# Mutations in a minibinder against a Cytophagales DUF4476 domain-containing protein

Target sequence: MWTDNLRNMGQIDKLVFTCLILVLASCQSPNEKIKKVIIKYLPEETTVMIPVTCDNLDYIASVLLQTKTVTDSAFLEHLNKEVNKLKPERQEKSIDIRIKLLIEYESRSDTLCLGEFFDTILNGNLMEDNPRLLELIKSEIY

Starting binder sequence: DHFDILEFARNSEEARRRIREAIDELANGDGTVKVFDVPIPDDDDPITVYVIKEDEDDGNPRFILIFNRRKKAQ

The two are predicted to dock like this:
Amino acid sequence: MWTDNLRNMGQIDKLVFTCLILVLASCQSPNEKIKKVIIKYLPEETTVMIPVTCDNLDYIASVLLQTKTVTDSAFLEHLNKEVNKLKPERQEKSIDIRIKLLIEYESRSDTLCLGEFFDTILNGNLMEDNPRLLELIKSEIY
Amino acid sequence: DHFDILEFARNSEEARRRIREAIDELANGDGTVKVFDVPIPDDDDPITVYVIKEDEDDGNPRFILIFNRRKKAQ
């Protein structure tokens, strides 16, 4: 009844609506401004006897976990530039995380995780390492 | 010359003893973390050891070891 009407109308309307959503998502700017970032991190030279991931960083070593919020526009602009350079990495590898950034844009949020020397994960996706990005973050928190 | 924390801790009778004591105290108490320093011969900066009790879904605790060494700047 109601669901049948939605299904009949929805075949074409859902495709149009889905295409419109995809077009709007595709038009979302790669230059969207970062409003703030929250950085959660472990001290340098910390050995954890189990693997640390994006998911478990928040609780596995909470006694050592440090947090810093950054709203400085110069830093946020620099961070945005380096994050926009990230490219997907196809090669599987072991991951060991020490730093987690919660990046708040105007319309969305990203989660970026970094190892102490290598490993980069953006929104759960393995990325090629960007040494300048890691250096920028380390200079802010260490 | 990078100091190998894991080799040192593995070969340190004091570290092993204190870790075992921390695990026993955590297992028998309400605490969730023990923190202590293990000195390194001829070095002002110790190794800090964290022993963390974490409850598993099956009711058995898990103990996580964390080692940290940060040299003093001065």
């Amino acid at each position: 009844m109601w669901t049948d009407n939605l299904r009949n109308m929805g075949q074409i309307d859902k495709l149009v609506f889905t295409c419109l959503i995809l077009v709007l998502a595709s038009c979302q700017s790669p230059n969207e401004k970062i409003k703030k970032v929250i950085i959660k991190y472990l001290p340098e030279e910390t050995t954890v006897m189990i693997p640390v991931t994006c998911d478990n960083l928040d609780y596995i070593a909470s006694v050592l976990l440090q947090t810093k919020t950054v709203t400085d526009s110069a830093f946020l602009e620099h961070l945005n530039k380096e994050v926009n350079k990230l490219k997907p990495e196809r090669q599987e590898k072991s991951i060991d995380i020490r730093i987690k950034l919660l990046i708040e844009y105007e319309s969305r949020s990203d989660t970026l995780c970094l190892g102490e020397f290598f490993d980069t994960i953006l929104n759960g996706n393995l990325m090629e390492d960007n040494p300048r990005l890691l250096e920028l973050i380390k200079s802010e928190i260490y | 010359d990078h100091f190998d924390i894991l080799e040192f801790a593995r070969n340190s009778e004091e570290a092993r003893r204190r870790i075992r004591e921390a695990i026993d105290e955590l297992a028998n108490g309400d605490g969730t973390v023990k923190v202590f320093d293990v000195p390194i011969p001829d070095d002002d900066d110790p190794i800090t050891v964290y022993v963390i009790k974490e409850d598993e879904d099956d009711g058995n605790p898990r103990f996580i070891l964390i080692f940290n060494r940060r040299k003093k700047a001065q």

The target was a DUF4476 domain-containing protein from Cytophagales, or possibly one domain of it. The site comprised a short strand (Thr46 to Val48), its flanking loop residues (Pro43 to Glu45, Met49 and Ile50), and a hydrophobic patch of Ile60, Ala61, Val63 and Leu64.

The 74-residue binder paired its third strand with the target, binder Leu65 and Phe67 making backbone hydrogen bonds to target Met49 and Thr47. Binder Tyr50, Ile64 and Ile66 covered the hydrophobic surface, Asn68 bonded to the polar end of the site, and Leu6 reached in from the first helix.

All structures and binding effects here were computed, not measured. Each candidate was made from the best design so far, called the parent, and compared with it.

1. Binding under L6R and R62M was predicted to be roughly preserved, and the parent was kept. Binder Leu6 had rested against target Thr47 and Met49, whereas arginine only grazed Met49. Binder Met62 gave up the faint contact that Arg62 had with target Ile50. Neither original contact appeared essential, although the mutations were not tested separately.

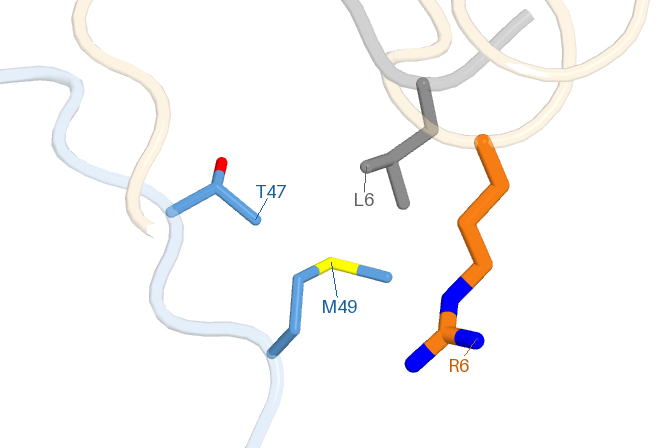
The L6R mutation, with the old side chain in gray, the new one in orange, and target Thr47 and Met49 in blue. These views use one predicted model apiece and draw its polar contacts as dashes; the text follows the consensus of the predictions, so the two can differ.

2. Given E54D, L65A, N68D and R69Y, the candidate was expected to fall far short of the parent and could not be placed reliably on the target. Binder Asn68 had hydrogen-bonded to target Thr46 and the backbone of Glu44 and Glu45. Aspartate lacks the amide donor and would bring negative charge near those glutamates. Alanine at binder position 65 may also have sacrificed packing against target Met49.

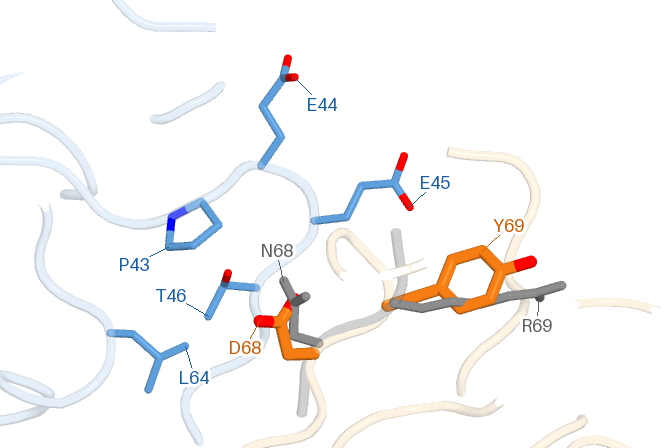
N68D and R69Y, laid onto the parent's pose, with target Glu44, Glu45 and Thr46.

3. When L6H, E54Y, L65Y and I66M were put into the binder, predicted affinity fell sharply, leaving no dependable bound arrangement. Binder Ile66 had sat among target Val48, Ala61 and Leu64. Methionine is also hydrophobic, but lacks the β-branching that favors a strand. That difference, or the bulk of binder Tyr65 beside target Met49, could have contributed.

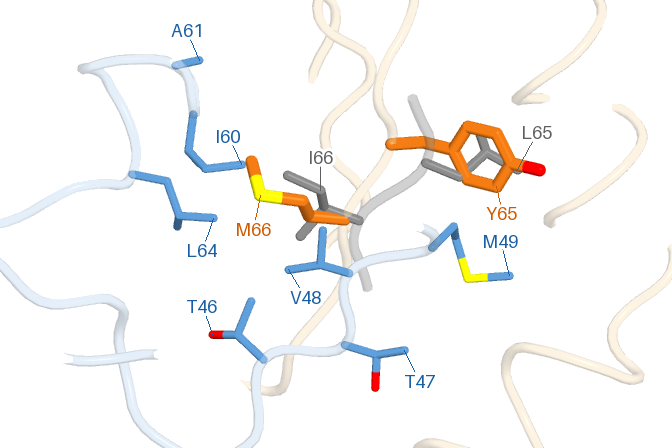
I66M and L65Y with target Val48, Met49, Ala61 and Leu64.

4. The Y50Q and I52R candidate was modelled as associating far less readily than the parent, and its position was uncertain. On the binder's second strand, Tyr50 had covered target Val63 and Leu64, while Ile52 had brushed target Ile60 and Val63. An amide and a charged group probably made poor partners for these aliphatic side chains.

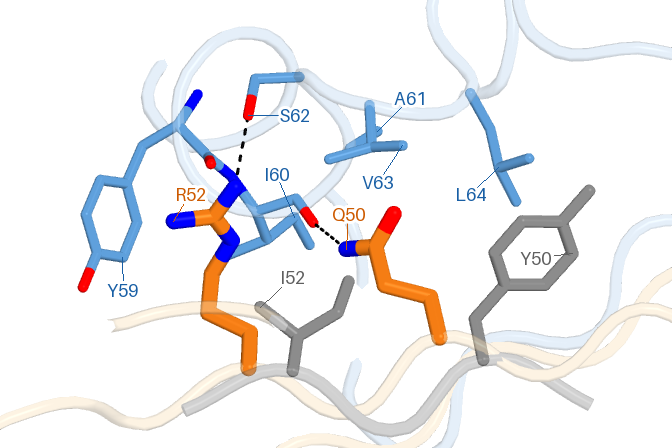
Y50Q and I52R with the target segment from Tyr59 to Leu64.

5. Binding under N68F and R69F was predicted to be severely impaired, with no well-defined complex. Phenylalanine cannot reproduce the side-chain hydrogen bonds that binder Asn68 had made along target Glu44 to Thr46. Binder Arg69 had only skimmed target Glu45, so the asparagine seemed the likelier cause, though losing a positive charge near an acidic loop may have mattered too.

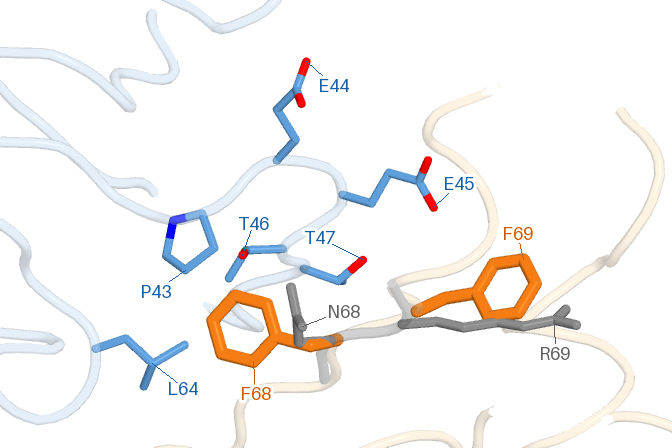
N68F and R69F, superimposed on the parent's pose, with target Pro43 to Thr47.

6. Given L6K and I64S, the candidate was expected to bind much more weakly than the parent, and its contacts could not be assigned. Binder Ile64 had packed against target Ile50 and Ile60, which a small, polar serine would cover poorly. Because another positive residue had been tolerated at binder position 6 in candidate 1, suspicion fell mainly on I64S.

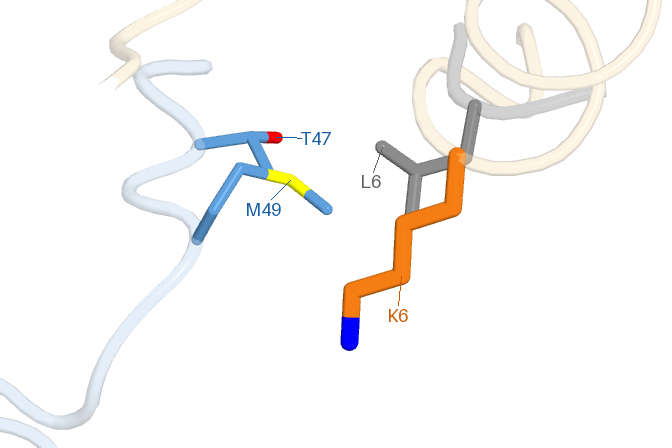
L6K with target Thr47 and Met49.

7. When Y50Q, I64V, I66R and F67R were introduced, computed affinity dropped steeply and no convincing binding mode emerged. All four binder positions had supplied nonpolar packing. Arginine at 66 would bury a charge against target Val48, Ala61 and Leu64, while arginine at 67 would remove the ring lying on target Met49. The combined loss of hydrophobic surface was a plausible cause.

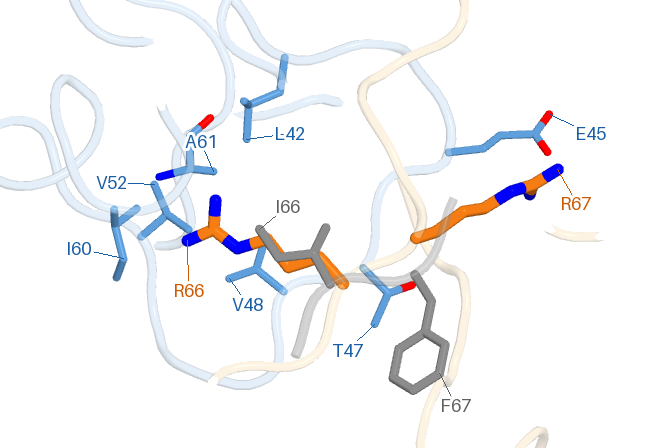
I66R and F67R, laid onto the parent's pose, with target Thr47, Val48, Ile60 and Ala61.

8. The L65P and F67W candidate was predicted to associate much less readily than the parent and had no trustworthy placement. Binder Leu65 had shared a backbone hydrogen bond with target Met49. Proline has no backbone NH and fits poorly within a strand, so it may have broken the pairing. The larger ring of binder Trp67 could not be judged separately.

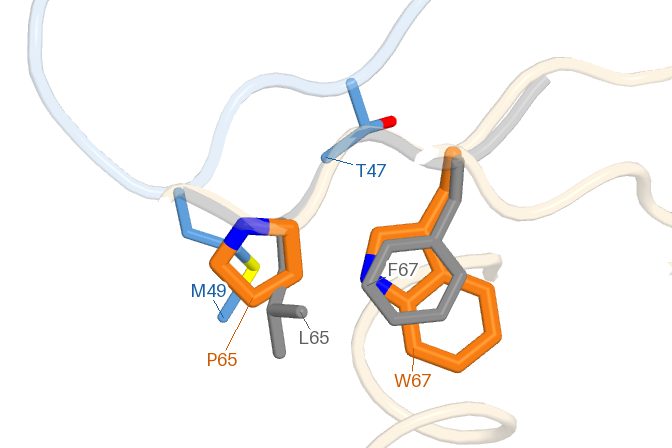
F67W and L65P with target Thr47 and Met49.

9. Modelled binding under V33Y and Y50K was greatly impaired, and the complex was poorly defined. Lysine put a flexible, charged chain where the ring of binder Tyr50 had met target Val63 and Leu64, probably weakening that packing. Binder Val33, on the first strand, had no persistent target contact, but a tyrosine there might have disturbed the binder's own fold.

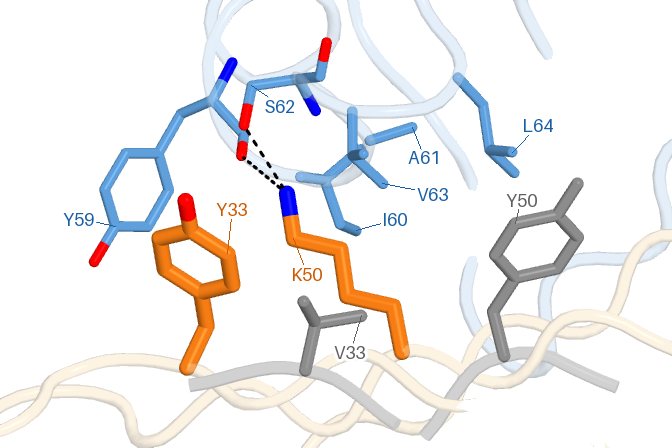
Y50K and V33Y with target Tyr59 to Leu64.

10. Given L6K, V33A, I64Y and F67V, the candidate was expected to trail the parent by a wide margin, and its orientation remained unresolved. Tyrosine may have been too large for the space binder Ile64 had occupied beside target Ile50 and Ile60. Valine at binder position 67 would also offer target Met49 less surface than phenylalanine had.

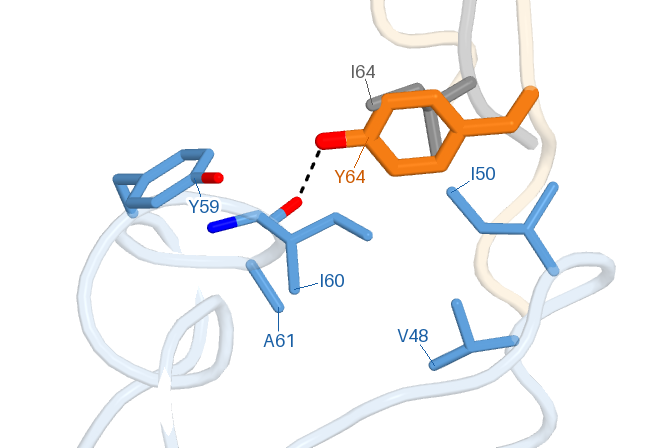
I64Y with target Val48, Ile50 and Ile60.

11. When R16Q and P46V were put into the binder, predicted affinity rose, and this candidate became the parent. Neither position, in the binder's second helix and second strand respectively, touched the target steadily before or after. Binder Leu6 lost its packing against target Thr47, so the contacts did not explain the gain. Replacing proline with strand-favoring valine may have steadied the binder's sheet, but that mutation was not isolated.

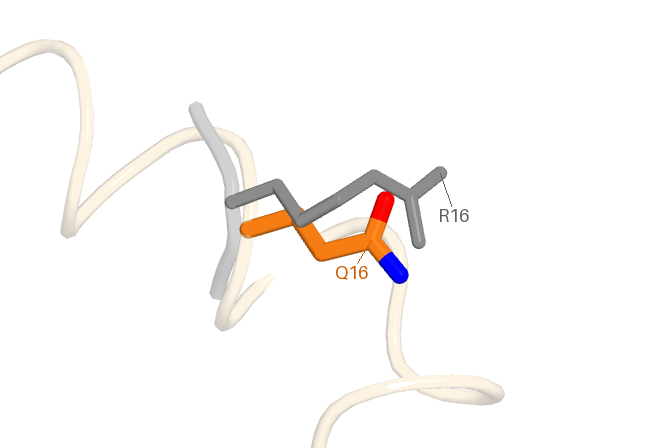
R16Q, with no target residue near enough to be drawn.

12. The candidate carrying I5R, I64V, I66M and R69N was computed to associate far less readily than the new parent, without a reliable bound position. In that parent, binder Ile5 lay against target Thr47, and binder Arg69 made a backbone hydrogen bond to target Glu45. The mutations at binder positions 64 and 66 kept hydrophobic character but altered length or branching. Shape may therefore have mattered, though the other two mutations could also have been responsible.

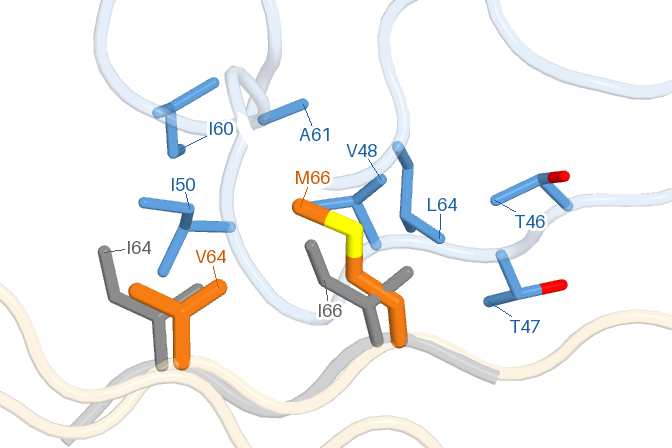
I66M and I64V with target Val48, Ile50, Ile60, Ala61 and Leu64.

13. Binding under Y50M and I64F was predicted to be heavily impaired, and no credible interface was obtained. The binder lost an aromatic ring over target Val63 and Leu64 and gained one where it had met target Ile50 and Ile60. Both new residues were nonpolar, suggesting that hydrophobicity alone was not enough at one or both positions.

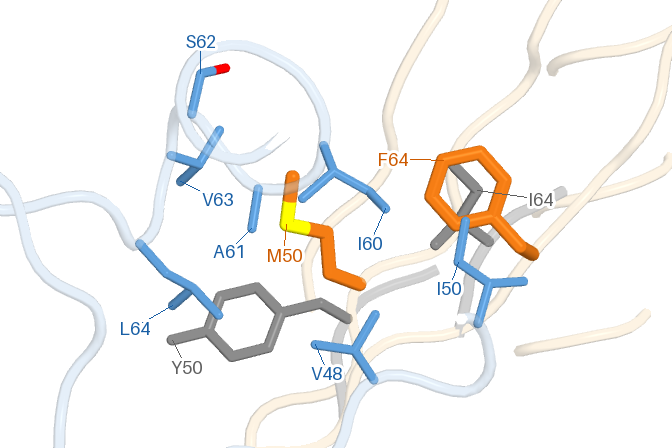
Y50M and I64F with target Ile50, Ile60, Val63 and Leu64.

14. Given I5Q, E54D, I64M and R69E, the candidate was expected to bind far worse than the parent, although it still had a defined interface. Binder Gln5 gained hydrogen bonds to target Thr47 and the Glu45 backbone, and binder Leu6 again packed against Thr47. However, binder Met64 kept target Ile60 but lost Ile50, binder Leu65 no longer packed against target Met49, and E54D removed light contacts with target Tyr59 and Ile60. Binder Glu69 retained the backbone bond to target Glu45 while placing a like charge beside it. Repulsion and lost packing probably outweighed the added bonds.

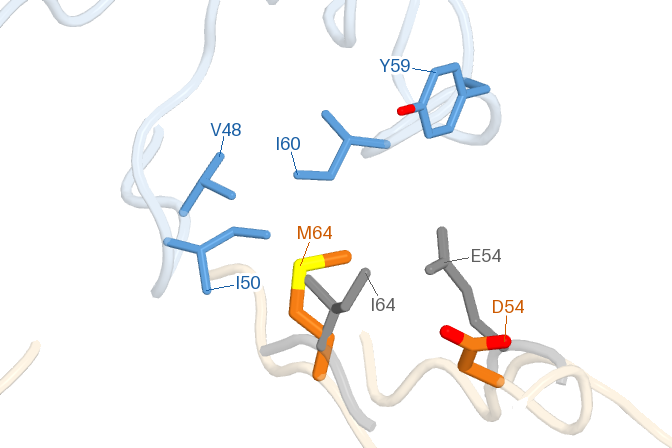
I64M and E54D with target Val48, Ile50, Tyr59 and Ile60.

15. When A9M, G31A, D45Y and D58G were introduced, modelled affinity rose, and all four were carried forward. These binder positions lay in the first helix (9), the second strand (45) and loops (31 and 58), with no lasting target contact before or after. Elsewhere, binder Leu6 and Phe67 gained packing against target Thr47 as binder Ile5 lost it, and binder Arg69 formed a salt bridge with target Glu45. The effect seemed indirect, perhaps through a small adjustment of the fold or the removal of negative charge.

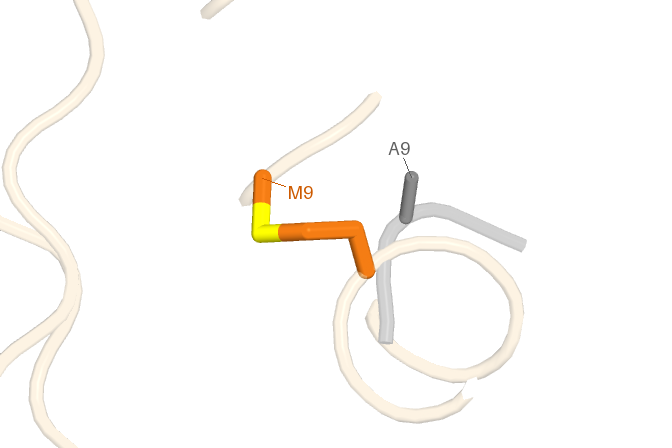
A9M, with no target residue within drawing range.

16. The L6F and Y50R candidate was predicted to associate far less readily than its parent, and where it would sit was unclear. Like glutamine, lysine and methionine before it, arginine removed the ring of binder Tyr50 from target Val63 and Leu64. That loss was a likely contributor, although phenylalanine at binder position 6 might also have crowded target Thr47 and Met49.

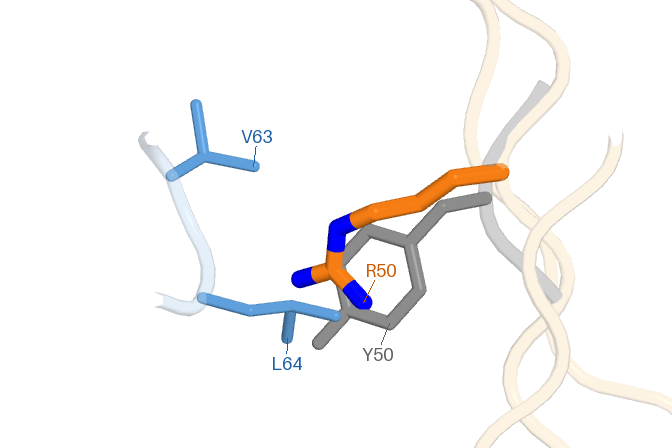
Y50R with target Val63 and Leu64.

The best design was candidate 15, which was predicted to bind far better than the starting design and had a confidently modelled interface. It carried A9M, R16Q, G31A, D45Y, P46V and D58G.

Final binder sequence: DHFDILEFMRNSEEAQRRIREAIDELANGDATVKVFDVPIPDDDYVITVYVIKEDEDGGNPRFILIFNRRKKAQ

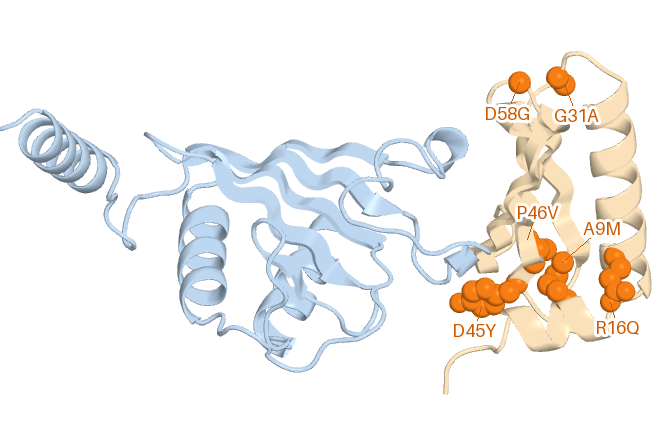
The whole final complex, with the target in pale blue, the binder in pale orange, and side chains that differ from the start as orange spheres.

## What the predictions favored

The predictions favored a binder strand paired with the target backbone, with binder Leu65, Phe67 and Arg69 bonded to target Met49, Thr47 and Glu45 respectively. On one face, branched hydrophobic side chains suited the site: binder Ile64 against target Ile50 and Ile60, and binder Ile66 against target Val48, Ala61 and Leu64. The aromatic ring of binder Tyr50 extended this surface over target Val63 and Leu64. On the other face, nonpolar binder Leu65 and Phe67 covered target Met49, helped by the apparently more tolerant binder position 6. The acidic end of the site was matched by a hydrogen-bonding amide at binder position 68 and a positive charge at 69.

The predictions disfavored candidates with proline in the pairing strand, negative charge near target Glu44 and Glu45, or polar, charged or reshaped side chains at binder positions 50, 64 and 66. Because mutations always came in groups, these preferences remained inferences. Both predicted gains came from keeping the contact residues and changing the scaffold around them.